Target, mouse mitochondrial acyl carrier protein: SDAPPLTLDGIKDRVLYVLKLYDKIDPEKLSVNSHFMKDLGLDSLDQVEIIMAMEDEFGFEIPDIDAEKLMCPQEIVDYIADKKDVYE

Starting binder, a nanobody: QVQLVETGGGLVQPGGSLRLSCTASGFTLSDYNNRWVRQAPGKGLEWLSGINASGKVTTYADSVKGRFTISRDNAKNTLYLQMNSLQPDDTAVYFCAATPPIGALRRLRGARLSYWGQGTQVTVSS

Folding the sequences together gives this model.
């Protein structure tokens, strides 16, 4: 069947969905701009594991050089949108 | 073989209820985050509800909050979606899925797979 195009809101919803299920994240502190380490209290291993979960969710690999730059949900959303050619 | 199988779909009148079941074979459902999604005719996938591997956190889309309840019976390796107050726009194919949670051990990286069921049809019409 035909799916509608992926949208920025759809990417954002899925990124936040994955993060909301992580026991270490306080859902009241989670927003698209919450820094994983500074705001959510996570460490660098958590960030790597978040990226791996995003690869699983969206079905593509994120090279390590790109992955190390993604420190909040909005940056992940923007990266996925860029790689999937999503503008709106 | 590894699979997820949804059951419990069917035809129901508006205002009615159904319970969907999703049974995993070949892997342990509670090692994964689990979710329900649906696809209405001519539309994309809509994410409805999720439960994390530990079972401590559940989430719901606004469109179903208060009407749908996700639960999991780990002894039966089965995920459930209780659907109440069904309306015609709930008509869709409903899928369950299991995906590796954040914090899965790195030694499992080569076995990190997402599993999806084949779907069960739910039709709500008078």
């Amino acid at each position: 069947s035909d799916a509608p195009p992926l949208t920025l809101d759809g990417i954002k919803d899925r990124v936040l969905y994955v993060l909301k299920l992580y026991d270490k994240i306080d859902p009241e502190k989670l927003s698209v701009n919450s820094h994983f380490m500074k705001d959510l209290g996570l460490d660098s291993l958590d960030q790597v594991e978040i990226i791996m979960a995003m690869e699983d969710e969206f079905g593509f690999e994120i090279p390590d050089i790109d992955a190390e730059k993604l420190m909040c949900p909005q940056e992940i959303v923007d990266y996925i949108a860029d790689k999937k050619d999503v503008y709106e | 073989q590894v699979q997820l199988v949804e059951t419990g779909g069917g035809l129901v009148q508006p205002g009615g209820s159904l319970r969907l079941s999703c049974t995993a074979s070949g892997f342990t459902l509670s090692d994964y985050n689990n979710r329900w999604v649906r696809q209405a005719p001519g539309k994309g996938l809509e994410w409805l509800s999720g439960i994390n591997a530990s079972g401590k956190v559940t989430t719901y889309a606004d469109s179903v909050k208060g009407r749908f309840t996700i639960s999991r019976d780990n002894a039966k390796n089965t995920l459930y979606l209780q659907m109440n107050s069904l309306q015609p726009d709930d008509t869709a194919v409903y899928f369950c899925a299991a995906t590796p949670p954040i914090g899965a051990l790195r030694r499992l990286r080569g076995a990190r797979l997402s599993y999806w069921g084949q779907g069960t049809q739910v039709t709500v019409s008078s």

The site is mostly helical. The nanobody's CDR1 and CDR2 loops meet target Tyr17, Leu21 and Asp23, while CDR3 covers a hydrophobic patch bordered by the target's acidic Glu49 and Asp56. Residues are numbered sequentially along each chain, not by an antibody scheme. All structures and effects on binding here come from computation, not experiment.

## Design 1

What do P100V, G103S and R112K do together in CDR3? Pro100 grazes target Asp56, the Gly103 backbone hydrogen-bonds to target Glu49, and Arg112 touches target Met52 and forms a salt bridge with Asp56.

Result: The design ranks lower, so the starting sequence remains the baseline. Its modelled placement is too uncertain for contacts to explain why.

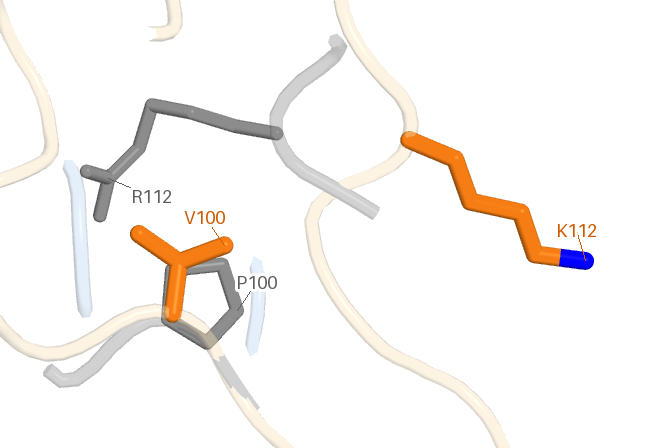
R112K and P100V, with the old binder (gray side chains) laid onto the new pose (orange) and no target residue, otherwise blue, near enough to draw. Throughout, dashed lines are the polar contacts of just the one model drawn; a bond that most other predictions lack is treated as absent in the text.

## Design 2

How does N33D in CDR1 fare with K56R and T59Y in CDR2? Asn33 rests on target Leu21, Lys56 brushes target Asp23, and Thr59 lies against target Tyr17.

Result: This design is predicted to bind better and becomes the baseline. Asp33 still touches Leu21, Arg56 forms a salt bridge with Asp23, and Tyr59 spans target Tyr17 and Lys20. The charge pair and broader ring may outweigh some lost CDR3 packing, though their effects are not separated.

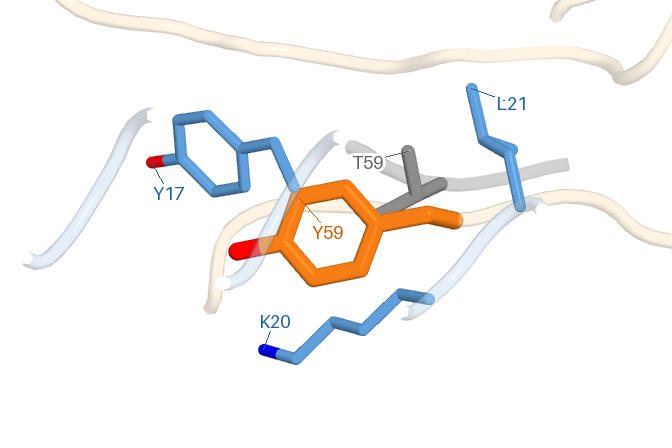
T59Y beside target Tyr17, Lys20 and Leu21.

## Design 3

What follows from V57L in CDR2 and A104L in CDR3? Val57 touches target Leu21, while Ala104 has no stable contact.

Result: The predicted effect is positive, and both changes are kept. Leu57 still meets Leu21, Leu104 finds no steady partner, and binder Pro100 leaves target Asp56. These contacts do not explain the gain.

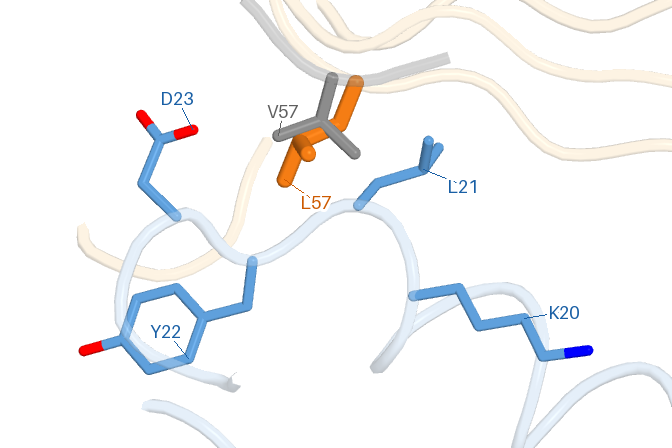
V57L among target Lys20, Leu21, Tyr22 and Asp23.

## Design 4

Does removing a CDR3 charge with R112Q matter? In the current baseline, Arg112 has no lasting contact with the target.

Result: The change is predicted to be advantageous and carries forward. Gln112 also lacks a steady partner, but binder Leu57 now reaches target Pro27, so the effect may be indirect.

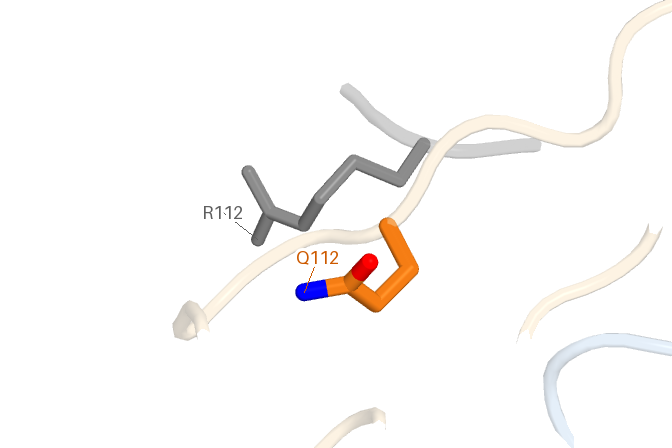
R112Q, with no target residue close enough to draw.

## Design 5

What about L108Y, at a CDR3 position that makes no consistent target contact?

Result: The design is predicted to bind worse, and Leu108 stays. Tyr108 has no stable partner either. Other CDR3 residues gain contacts, including a salt bridge from Arg109 to target Asp56, which leaves the decline unexplained.

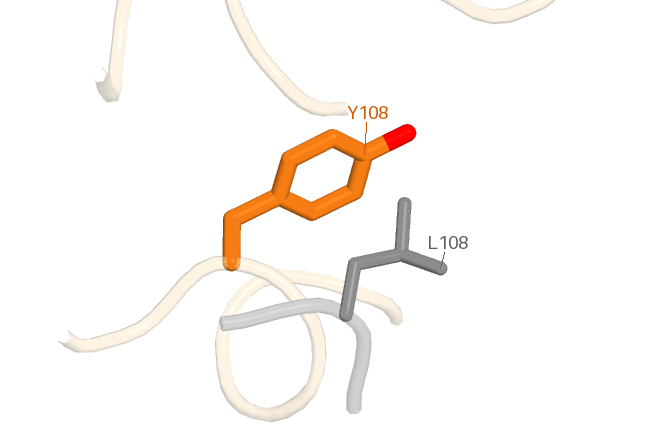
L108Y, with no target residue within drawing range.

## Design 6

How do I102V and R106W affect CDR3? Ile102 nestles among target Val18, Tyr22, Glu49, Ile50 and Ala53. Arg106 lies along target Met52 and Glu49, pairing with the latter's charge.

Result: Together they are predicted to diminish binding, and neither is kept. Val102 misses Val18, while Trp106 holds no steady contact. Shorter reach or the loss of arginine's interactions could be responsible, even though binder Arg109 takes over the salt bridge.

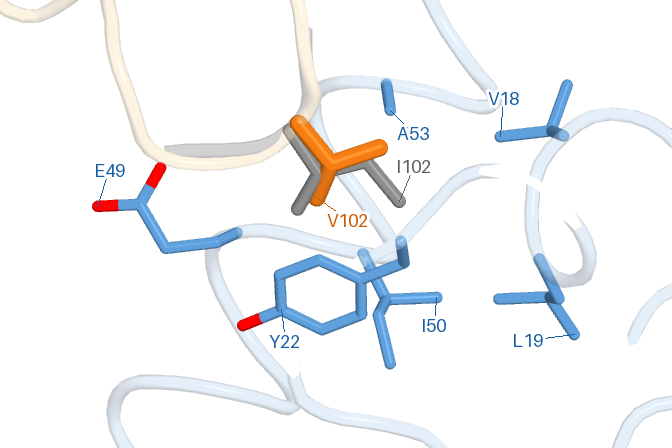
I102V amid target Val18, Leu19, Tyr22, Glu49, Ile50 and Ala53.

## Design 7

What does P100V do alone? At this stage, Pro100 in CDR3 has no persistent target contact.

Result: It is predicted to boost binding and joins the baseline. Val100 makes no steady contact itself, and binder Ile102 loses target Val18. However, the backbones of binder Leu104 and Leu105 now hydrogen-bond to target Glu49, and binder Arg106 touches target Val48. Removing proline's constraint may let the loop settle around Glu49. The same change was part of design 1, so a group's outcome need not apply to each member.

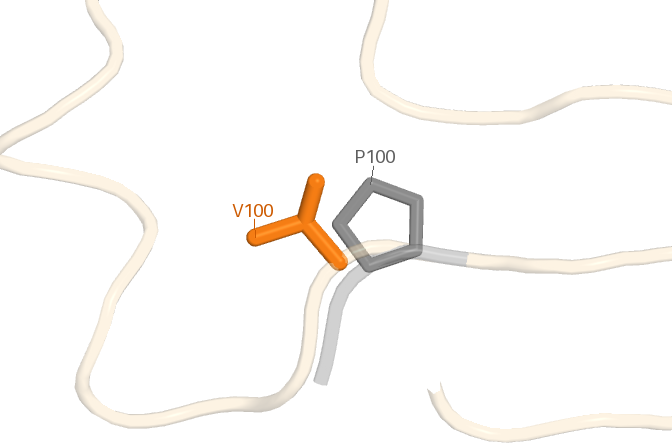
P100V, with no target residue near enough to show.

## Design 8

What happens when Y59M swaps a ring for a flexible chain? Tyr59 in CDR2 covers target Tyr17, Lys20 and Leu21.

Result: The design ranks far lower, and Tyr59 remains. Met59 touches target Lys20 and Pro27 but neither Tyr17 nor Leu21. Binder Asn52 loses its hydrogen bond to the Leu21 backbone, and binder Ser54 and Arg56 lose theirs to target Asp23. The ring probably helps position CDR2 for these bonds.

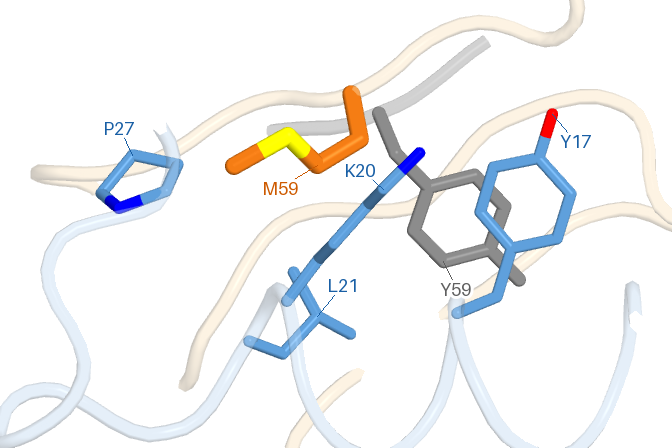
Y59M beside target Tyr17, Lys20, Leu21 and Pro27.

## Design 9

How does Y59T fare with G103S? Tyr59 lies across target Tyr17, Lys20 and Leu21, and Gly103 bonds through its backbone to target Glu49.

Result: The pair is predicted to be highly damaging and is dropped. Thr59 misses Tyr17, the same CDR2 hydrogen bonds disappear, and Ser103 only skims target Tyr22 and Glu49. Threonine may be too small to brace CDR2, and serine may crowd CDR3, but neither change is tested alone.

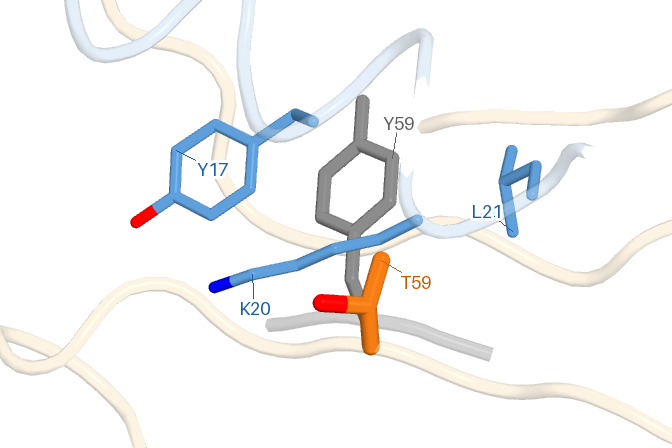
Y59T against target Tyr17, Lys20 and Leu21.

## Design 10

What is the effect of R106N in CDR3? Arg106 runs along target Val48, Glu49 and Met52, with a backbone hydrogen bond to Glu49.

Result: The predicted effect is negative, so the baseline stands. Asn106 keeps the backbone bond and adds a side-chain bond to Glu49, but leaves Val48 and Met52. Binder Leu104 also loses its bond to Glu49. Arginine's long, positively charged side chain likely suits this acidic helix better.

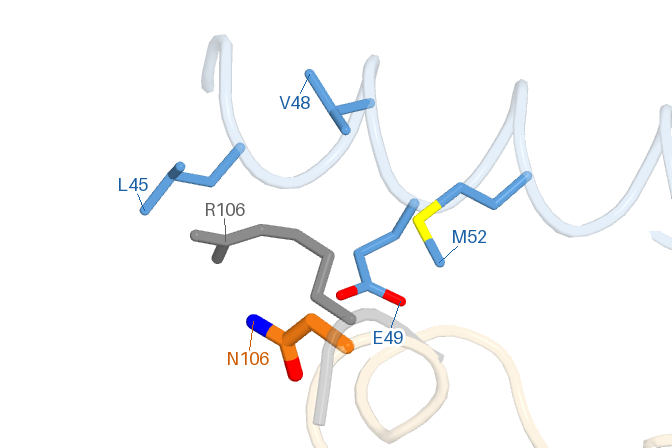
R106N near target Leu45, Val48, Glu49 and Met52.

## Design 11

What if D33N, R56K and V100P restore a starting residue in each CDR? Asp33 touches target Leu21, Arg56 engages both the charge and backbone of target Asp23, and Val100 has no stable partner.

Result: This design is predicted to bind far worse and is set aside. Asn33 keeps Leu21 and Pro100 remains unpartnered, but Lys56 has no steady contact, and binder Ser54 also loses Asp23. Arginine's branched tip may offer hydrogen bonds that lysine cannot match. Design 7 suggests that the proline contributes too.

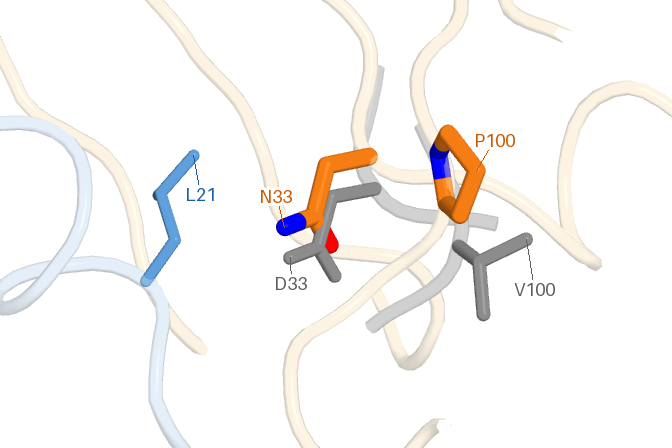
D33N and V100P, shown with target Leu21.

## Design 12

How does L57V fare alone? Leu57 in CDR2 rests against target Leu21 and Pro27.

Result: It ranks lower, and Leu57 is retained. Val57 only brushes target Lys20, Leu21 and Asp23. Binder Arg56 loses its bond to the Asp23 backbone, and binder Tyr59 leaves Lys20. Leucine's extra length seems to help seat its neighbours.

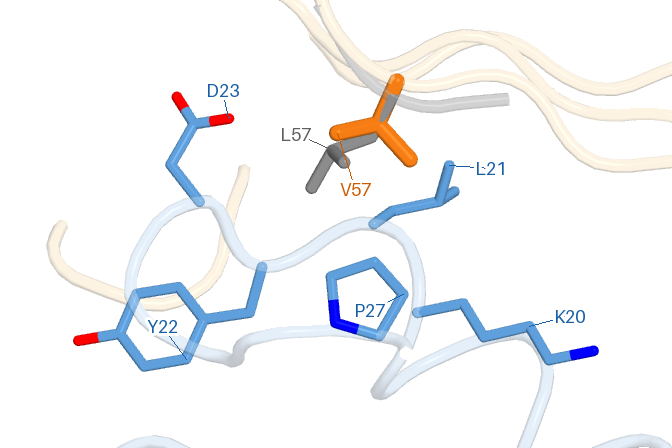
L57V among target Lys20, Leu21, Tyr22, Asp23 and Pro27.

## Design 13

What comes of combining D33N, L57I and Y59T? All three old residues touch target Leu21. Leu57 also reaches target Pro27, and Tyr59 meets target Tyr17 and Lys20.

Result: The predicted effect is strongly negative, and none is kept. Asn33 and Ile57 hold Leu21, but Ile57 misses Pro27. Thr59 hydrogen-bonds to Tyr17 yet leaves Leu21, and binder Ser54 and Arg56 lose hydrogen bonds to target Asp23. This resembles the other Tyr59 replacements, although the accompanying changes may share the cost.

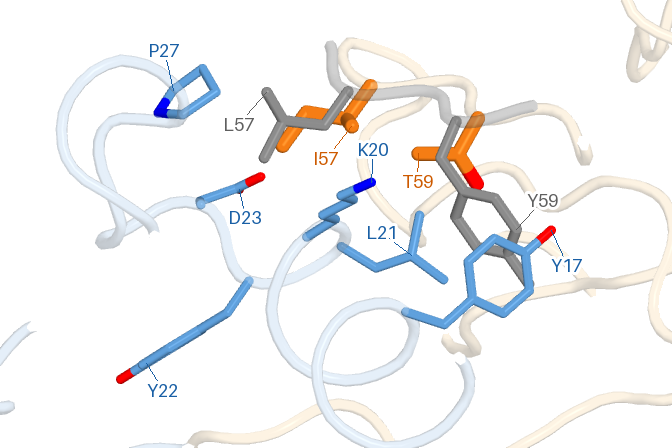
L57I and Y59T beside target Tyr17, Lys20, Leu21, Tyr22, Asp23 and Pro27.

## Design 14

How do Y59T, I102L and L113G act together? Tyr59 covers target Tyr17, Lys20 and Leu21. In CDR3, Ile102 contacts target Tyr22, Glu49, Ile50 and Ala53, and Leu113 leans on target Asp56.

Result: They are predicted to diminish binding greatly, leaving the baseline unchanged. Leu102 keeps those contacts and adds target Val18, but Thr59 retains only Lys20, and Gly113 scarcely reaches Asp56. The nanobody shifts, bringing its Arg35 near the like-charged target Arg14. Lost packing and repulsion are plausible causes, and Leu102 cannot be judged separately.

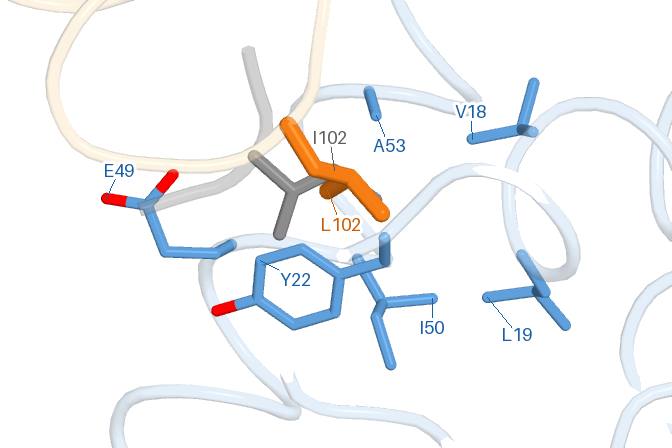
I102L amid target Val18, Leu19, Tyr22, Glu49, Ile50 and Ala53.

## The resulting nanobody

Design 7 is the overall best and ranks far higher than the start. It carries N33D, K56R, V57L, T59Y, P100V, A104L and R112Q.

Its sequence: QVQLVETGGGLVQPGGSLRLSCTASGFTLSDYDNRWVRQAPGKGLEWLSGINASGRLTYYADSVKGRFTISRDNAKNTLYLQMNSLQPDDTAVYFCAATVPIGLLRRLRGAQLSYWGQGTQVTVSS

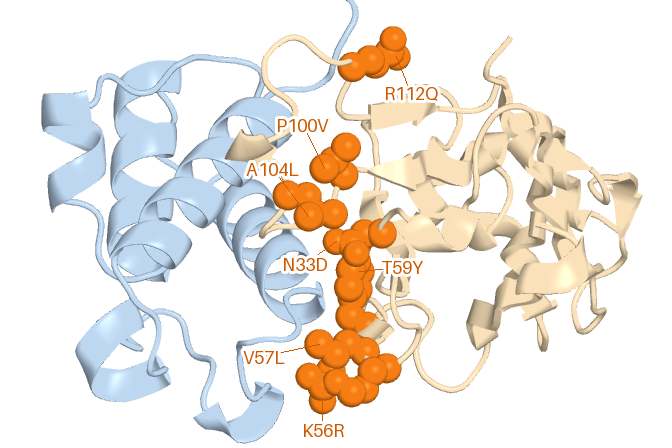
The whole final complex, with the target pale blue, the binder pale orange and side chains that differ from the start as orange spheres.

## What does this target want from a binder?

The predictions favor two anchored regions, which together form a confidently modelled interface. In CDR2, they favor aromatic Tyr59 across target Tyr17, Lys20 and Leu21, with hydrophobic Leu57 reaching target Pro27. This packing appears to support polar Asn52 and Ser54 and positive Arg56 around target Asp23. Nearby, binder Asp33 touches target Leu21, binder Arg35 pairs with target Glu57, and framework Trp47 rests on target Arg14 and Tyr17.

In CDR3, they favor a bulky hydrophobic residue such as Ile102, a long positive side chain at 106, and valine over proline at 100. The loop's backbone from Gly103 to Arg106 hydrogen-bonds to target Glu49, while binder Leu113 and Ser114 meet target Asp56.

The predictions argue most strongly against replacing Tyr59, since every design that does so ranks far lower. They also disfavor shortening Leu57 or Arg106 and placing tyrosine at binder position 108. Lys56, Val102 and Ser103 in the binder are suspect, though each is tested only alongside other changes. Added contacts alone are a poor guide, as several lower-ranking designs gain them too.